A surface that mixes positive and negative charges poses an awkward problem for a binder, because a side chain that attracts one residue may repel its neighbour. The site studied here, on a DUF1284 domain-containing protein from the PVC group, was of this kind: its helices and loops placed acidic and basic residues among a few aromatic rings. All structures and binding outcomes described here were computed, not measured.

The target sequence was: MISIKPHHFVDIVTALGEGRSDPEPHPYGHAVHTVTRQILADPDVKLRMEFGADDICSPCCHNVDGLCDDTIDISFRPQAPESKREYNLLLDQRWAERLDIEEGDVLTAREFCRRIRDRAGDITDIYRETPTDRTAARQSKLEKGVAEFLDQDR

The starting design, a 64-residue minibinder, was: QIVLTPRERWLNEKLRPYLAAMRRQPPNASQEEIAPGAADLFDYDDRDDAQELYEKLMLEGAIQ

The two are predicted to dock like this:
């Protein structure tokens, strides 16, 4: 079972739609590369919905006592909080509301991805701080990644 | 020598570990695109801007 933030799973599937299925280890030490491998290898892996530090965050150098101390660049999205932790929580809450998810819920990666397919719709409002042309491009990659993930016969 | 915008400066700090690794490798890394591993330094919203910055730095000879 993998503990994961909603937006982390969405980002993994979006990356799949970009043709990025085997990320390298990150210098922060976070577990994006290992969790991506686990999810793509087994669509029936169980995910536990986490809004705090998840299995990706656990080994990250910016995870200080369970709280992310990193920042994001807001120069192109000035309405977003500069705190990565605060921005990620906004995204996770918006995704959870859209997908009918509560913290602590358990679903398979396949089930989560099916909810994205069936319920995400237009994601502009989820990323409302980001210029709409960037979000339209993100939506295209997410839709492609969802289709690719669900088309697996493994 | 090269003037960076605030956005580019922020991106350059994230590129720094990758650029340091390239400097320690043979100088035949004249790729016009960010290698797949370097792109993994960035979230979706930053990747295209990081690619543009990388190309700018390569063109200006600020990286080898």
């Amino acid at each position: 079972m993998i503990s994961i933030k909603p937006h982390h799973f969405v980002d993994i599937v979006t990356a799949l739609g970009e043709g990025r299925s085997d990320p390298e280890p990150h210098p922060y030490g976070h577990a994006v590369h290992t969790v991506t491998r686990q999810i793509l290898a087994d669509p029936d892996v169980k995910l536990r919905m986490e809004f705090g530090a998840d299995d990706i965050c656990s080994p990250c150098c910016h995870n200080v006592d369970g709280l992310c101390d990193d920042t994001i660049d807001i120069s192109f999205r000035p309405q977003a909080p500069e705190s990565k932790r605060e921005y990620n929580l906004l995204l996770d809450q918006r995704w959870a509301e859209r997908l009918d998810i509560e913290e602590g819920d358990v679903l398979t990666a396949r089930e989560f991805c099916r909810r994205i397919r069936d319920r995400a719709g237009d994601i502009t409002d989820i990323y409302r701080e980001t210029p709409t042309d960037r979000t339209a491009a993100r939506q295209s990659k997410l839709e492609k990644g969802v289709a690719e993930f669900l088309d697996q016969d493994r | 020598q090269i003037v960076l915008t605030p956005r580019e400066r922020w991106l350059n700090e994230k590129l720094r570990p990758y650029l340091a690794a390239m400097r320690r490798q043979p100088p035949n890394a004249s790729q016009e695109e960010i290698a797949p591993g370097a792109a993994d330094l960035f979230d979706y919203d930053d990747r295209d801007d990081a690619q543009e910055l990388y190309e700018k730095l390569m063109l200006e000879g600020a990286i080898q």

In the starting model, the binder's first helix met the target loops bearing Tyr28 and Asp73, and its second lay along the target from Arg20 to Pro27. Its third faced target Glu18, Arg77, Arg134 and Arg138. Each mutant was made from, and compared with, the best design so far, termed the parent sequence.

The Asp43Thr + Asp49Lys mutant was compared with the parent sequence, and its predicted binding was far worse. Asp49, in the binder's third helix, had formed a salt bridge with target Arg134, while loop residue Asp43 had only grazed target Lys84. The mutant could not be placed reliably on the target. A lysine facing an arginine plausibly caused repulsion, although the two edits were not separated.

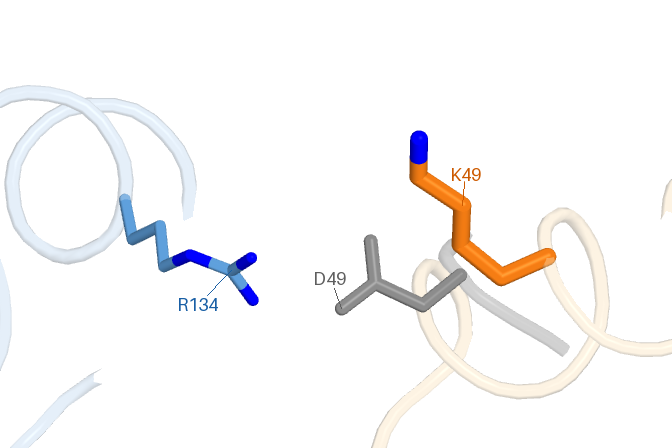
Asp49Lys, laid onto the parent's pose near target Arg134, with the old side chain in gray, the new one in orange and the target in blue. Only one of the repeated predictions is pictured each time, with dashes for its possible hydrogen bonds; a bond that most other predictions lack is treated as absent in the text.

Introducing Asp49Glu was predicted to lower binding, and left the binding mode uncertain. Glutamate kept the negative charge but added a methylene group, which suggested that the bridge to target Arg134 depended on reach as well as charge.

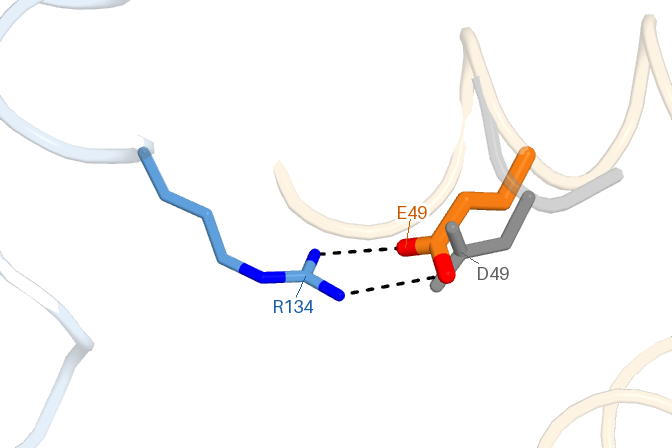
Asp49Glu beside target Arg134.

For Leu41Arg + Arg47Ile, modelled binding deteriorated sharply. Leu41, in the second helix, had rested against target Pro27, and Arg47, in the third, had paired with target Glu18 while lying against target Arg20. No dependable complex emerged. Either placing a charge at a nonpolar contact or removing the salt bridge could have been responsible.

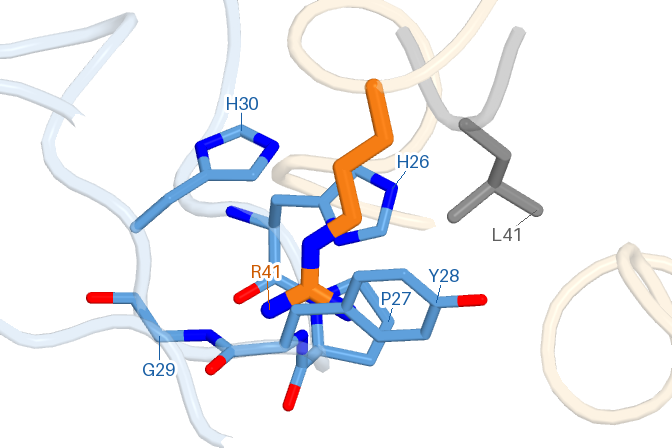
Leu41Arg, laid onto the parent's pose beside target His26, Pro27 and Tyr28.

Set against the parent sequence, Pro36Asp + Gly37Lys was predicted to bind far better. In the second helix, Pro36 had offered target Arg20 a backbone hydrogen bond, and Gly37 had scarcely reached target Glu24. Asp36 and Lys37 formed salt bridges with these respective partners. Binder Asp40 also settled against Arg20 while losing its hydrogen bond to the Glu24 backbone, and binder Leu41 gained contact with target His26. Matching both charges of this loop probably explained the gain, and the two edits were carried forward.

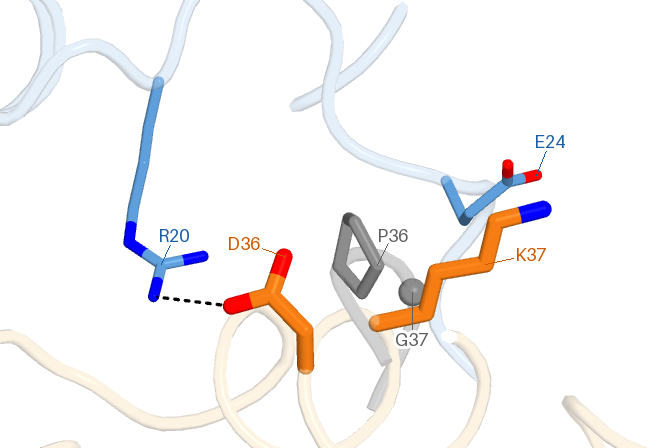
Pro36Asp + Gly37Lys with target Arg20 and Glu24.

Introducing Asp49Tyr greatly lowered predicted binding, and no trustworthy pose was obtained. A bulky, neutral ring could not replace the salt bridge to target Arg134, which again pointed to a preference for a short acidic side chain.

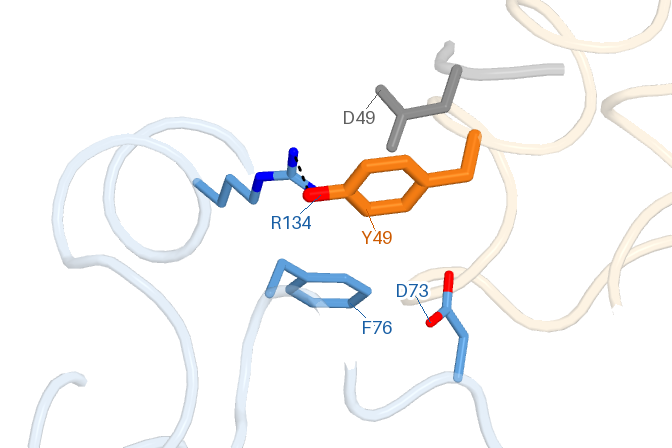
Asp49Tyr among target Asp73, Phe76 and Arg134.

With Tyr18Gly + Asp40Ala, binding was expected to deteriorate severely. Tyr18, in the first helix, had hydrogen-bonded to target His26 and covered both it and Pro27, while Asp40, in the second, had bridged to target Arg20. The mutant's position was unresolved. Glycine removed an aromatic surface and may have loosened the helix, but its share of the loss was not isolated.

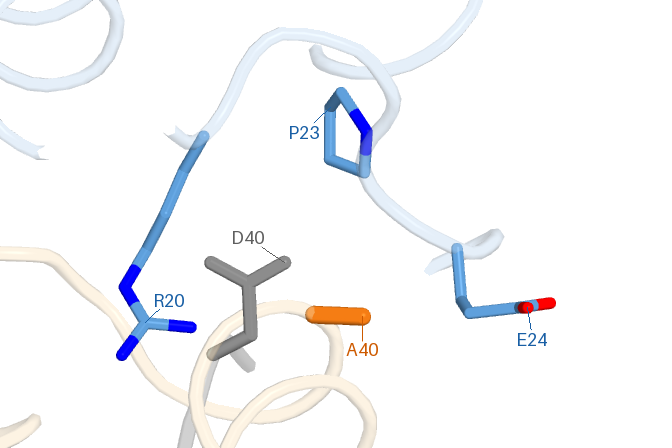
Asp40Ala near target Arg20, Pro23 and Glu24.

The Arg7Asn + Leu59Ala mutant was judged far worse than the parent sequence in computed binding. Arg7, in the first helix, had paired with target Asp73 and leaned on target Phe76, whereas Leu59, in the third, had made no consistent contact. The complex could not be modelled with confidence. Losing the arginine's contacts was the more direct explanation, though alanine could also have disturbed the binder's own packing.

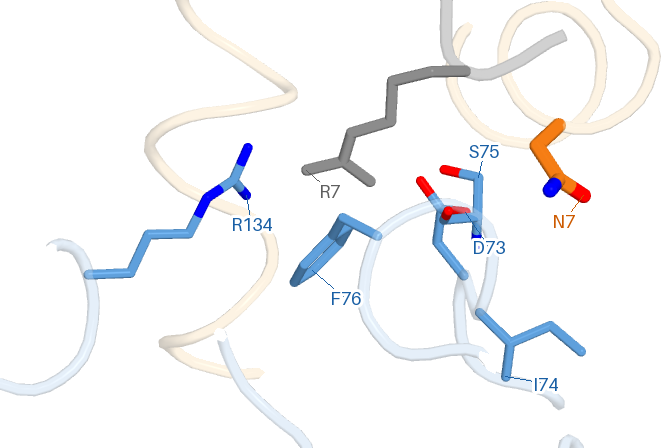
Arg7Asn with target Asp73, Ser75, Phe76 and Arg134.

Introducing Lys14Ile was predicted to weaken binding. This first-helix lysine had donated a hydrogen bond to target Tyr28, whereas isoleucine only brushed target His26 and Tyr28. Other contacts also lapsed, including a salt bridge between binder Asp43 and target Lys84. The position appeared to suit a long side chain with a polar tip.

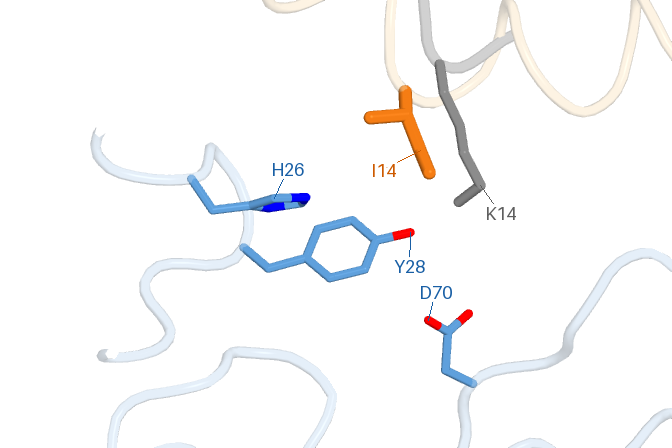
Lys14Ile near target His26, Tyr28 and Asp70.

For Tyr44Leu + Asp46Asn, computed binding fell steeply. In the third helix, Tyr44 had lain against target Thr14, Glu18 and Arg138 and hydrogen-bonded to the Arg138 backbone, while Asp46 had only skimmed target Phe76. With two edits and no reliable pose, the loss could not be assigned to the tyrosine merely because its contacts were richer.

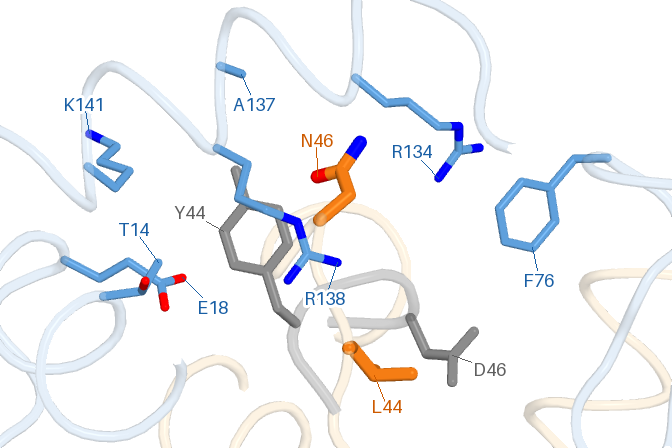
Tyr44Leu + Asp46Asn, laid onto the parent's pose near target Thr14, Glu18, Phe76 and Arg138.

When Asp46Phe + Asp49Leu was compared with the parent sequence, its predicted binding was far worse. Two third-helix carboxylates became hydrophobic groups beside an arginine-rich part of the target, and no convincing arrangement was found. Removing the partner of target Arg134 fitted the earlier results at position 49, although Phe46 may have contributed.

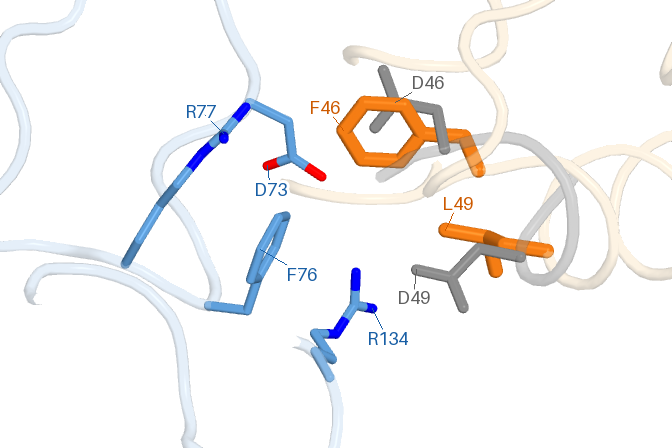
Asp46Phe + Asp49Leu with target Asp73, Phe76, Arg77 and Arg134.

Introducing Arg7Asn + Leu41His was expected to lower binding greatly. Asn7 made a hydrogen bond to target Asp73 in place of the salt bridge, and no longer reached target Phe76. His41 kept the backbone hydrogen bond and packing with target His26, but exchanged target Pro27 for Glu24. New contacts elsewhere, including a bridge from binder Lys14 to target Asp70, did not compensate. Both mutants containing Asn7 had thus fared poorly, though neither tested it alone.

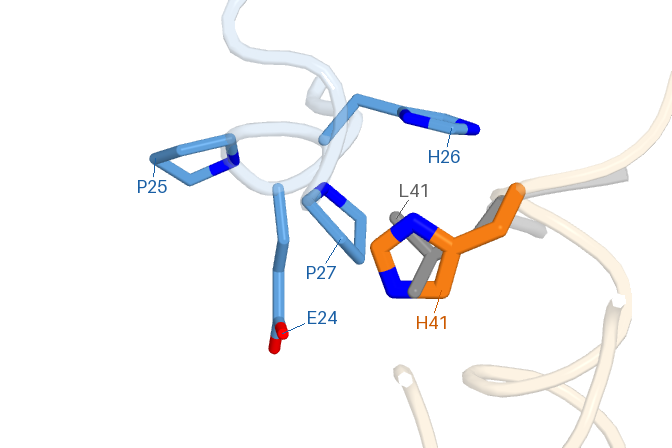
Leu41His beside target Glu24, Pro25, His26 and Pro27.

For Ala39Ile, predicted binding improved. Ala39, in the second helix, had no persistent contact with the target, and isoleucine only just reached target Arg20. So marginal a contact did not explain the gain. The edit joined the parent sequence.

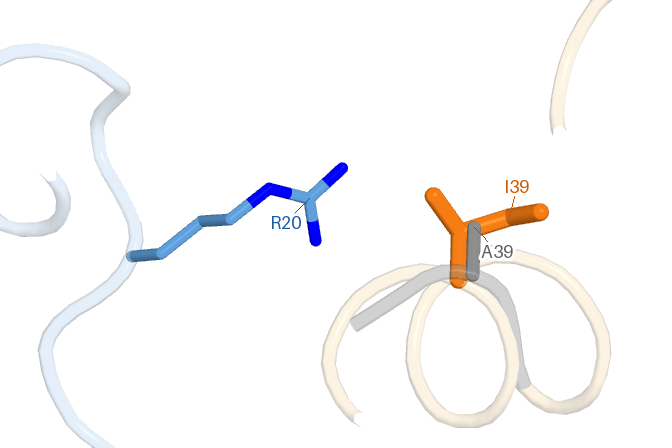
Ala39Ile near target Arg20.

The Pro26His + Asp40Gly mutant was assessed against this parent sequence, and its modelled binding was better. Where the binder's loop proline had made no lasting contact, histidine lay against target Glu24 and hydrogen-bonded to it. Binder Leu41 also gained contact with Glu24. Gly40 gave up the salt bridge to target Arg20 and the packing against target Pro23, perhaps affordably because binder Asp36 already paired with that arginine. Both edits were kept, their separate effects unknown.

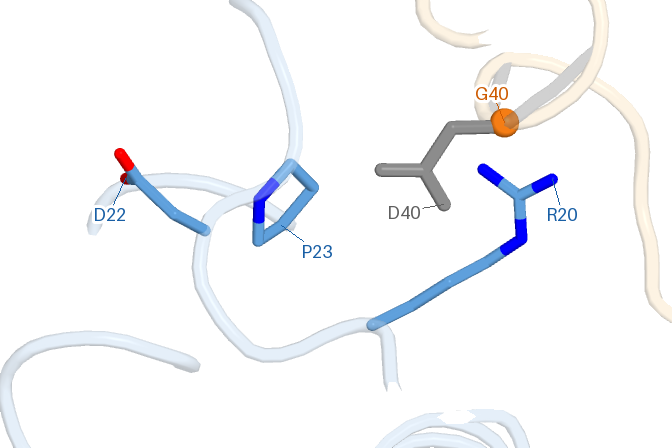
Asp40Gly with target Arg20, Asp22 and Pro23.

Introducing Tyr44Ala was predicted to leave binding essentially intact. Alanine lost the ring's packing and hydrogen bond, and made only glancing contact with target Asp11 and Arg138. A new salt bridge between binder Asp48 and target Lys141 may have offset this. The tyrosine seemed less important than its contacts implied, but the parent sequence retained it.

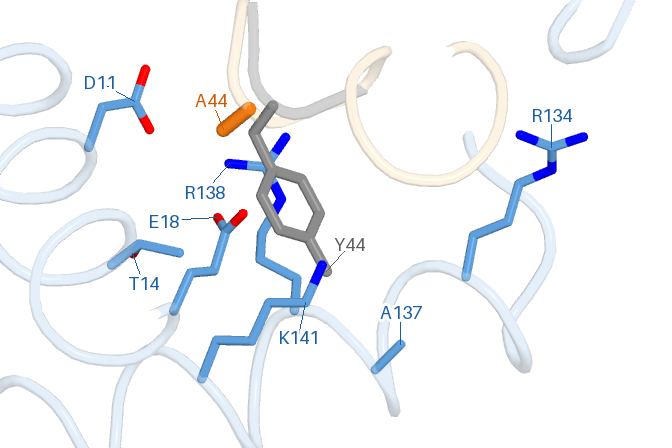
Tyr44Ala among target Asp11, Thr14, Glu18, Arg138 and Lys141.

With Arg7Glu, binding was predicted to deteriorate. The reversal placed a negative charge beside target Asp73, formerly a salt-bridge partner, and lost the contact with target Phe76. Glu7 hydrogen-bonded to target Ser75, and the positive charge near target Arg134 was gone, but complementing Asp73 apparently mattered more.

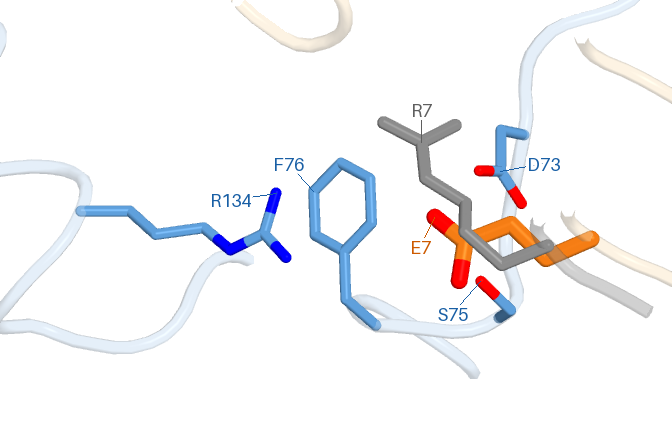
Arg7Glu with target Asp73, Ser75, Phe76 and Arg134.

Compared with the parent sequence, Tyr18Phe + Leu41Ala was about equivalent in predicted binding and was not carried forward. Phe18 lost the hydrogen bond to target His26 but lay against target His26, Pro27 and Tyr28. Ala41 shed the leucine's packing while keeping its backbone hydrogen bond to target His26. New contacts from binder Ala21 and Gln25, to target Pro27 and Glu24 respectively, may have made up the difference.

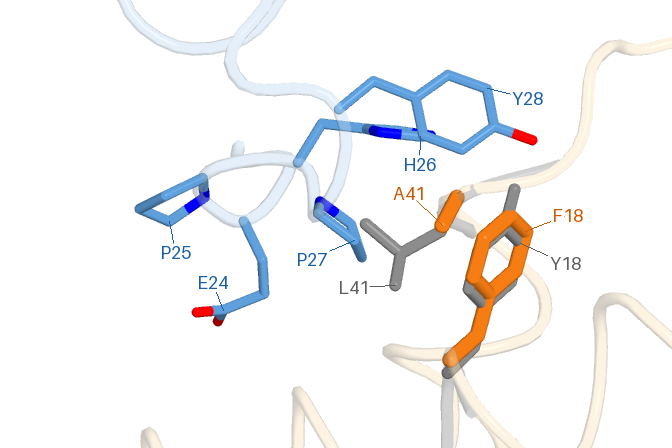
Tyr18Phe + Leu41Ala along the target loop from Glu24 to Tyr28.

Introducing Tyr44Thr left computed binding about the same, and the parent sequence stood. Threonine kept contact with target Arg138 and hydrogen-bonded to target Asp11, while binder Asp48 again bridged to target Lys141. As with alanine, a small side chain appeared able to serve in place of the ring.

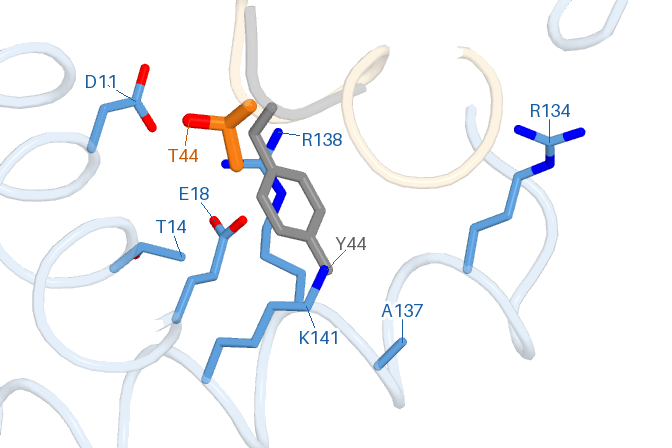
Tyr44Thr among target Asp11, Thr14, Glu18, Arg138 and Lys141.

For Asp36Tyr + Arg47Pro, predicted binding deteriorated greatly. The edits removed the charges that had paired with target Arg20 and Glu18, and proline may also have distorted the third helix. No credible pose remained, and these causes could not be distinguished.

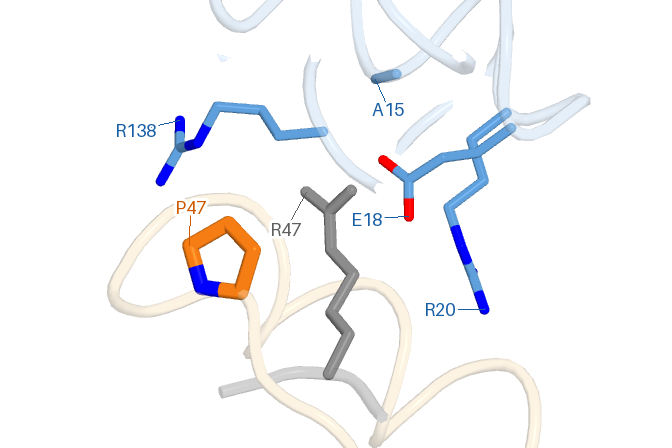
Arg47Pro, laid onto the parent's pose near target Ala15, Glu18, Arg20 and Arg138.

The best design overall carried Pro26His + Pro36Asp + Gly37Lys + Ala39Ile + Asp40Gly. It was predicted to bind far better than the start, and its interface was modelled with confidence.

Its sequence was: QIVLTPRERWLNEKLRPYLAAMRRQHPNASQEEIADKAIGLFDYDDRDDAQELYEKLMLEGAIQ

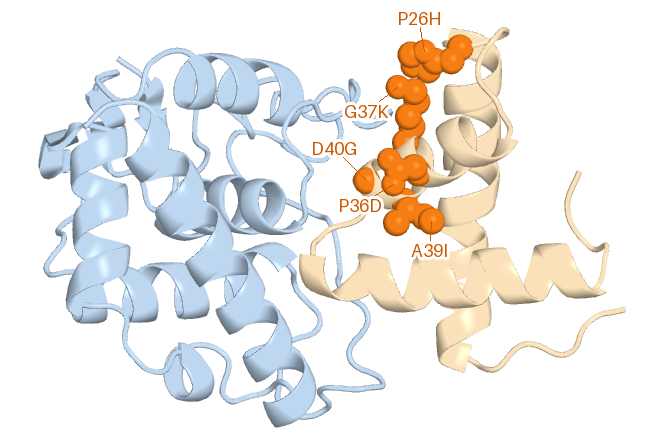
The final complex, with the target in pale blue, the binder in pale orange and side chains differing from the start as orange spheres.

Taken together, the predictions favored a binder that answered the target's charges locally. The clearest cases were binder Asp36 and Lys37 together opposite target Arg20 and Glu24, the short carboxylate of Asp49 opposite target Arg134, and Arg7 against target Asp73 and Phe76. They also favored the long, polar Lys14 at target Tyr28, isoleucine at binder position 39, and binder His26 combined with Gly40. Binder Asp45 bridged to target Arg77 and Arg138, and binder Arg47 to target Glu18, but neither was tested alone.

The packing positions were more permissive: binder position 44 accepted alanine or threonine, and Phe18 with Ala41 was tolerated. The predictions argued against lengthening or neutralizing Asp49, reversing the charge of Arg7, or replacing Lys14 with a branched hydrophobic residue. On the weaker evidence of paired edits, they also discouraged removing the ring at binder position 18, placing arginine or histidine at 41, and replacing Asp46 or Arg47.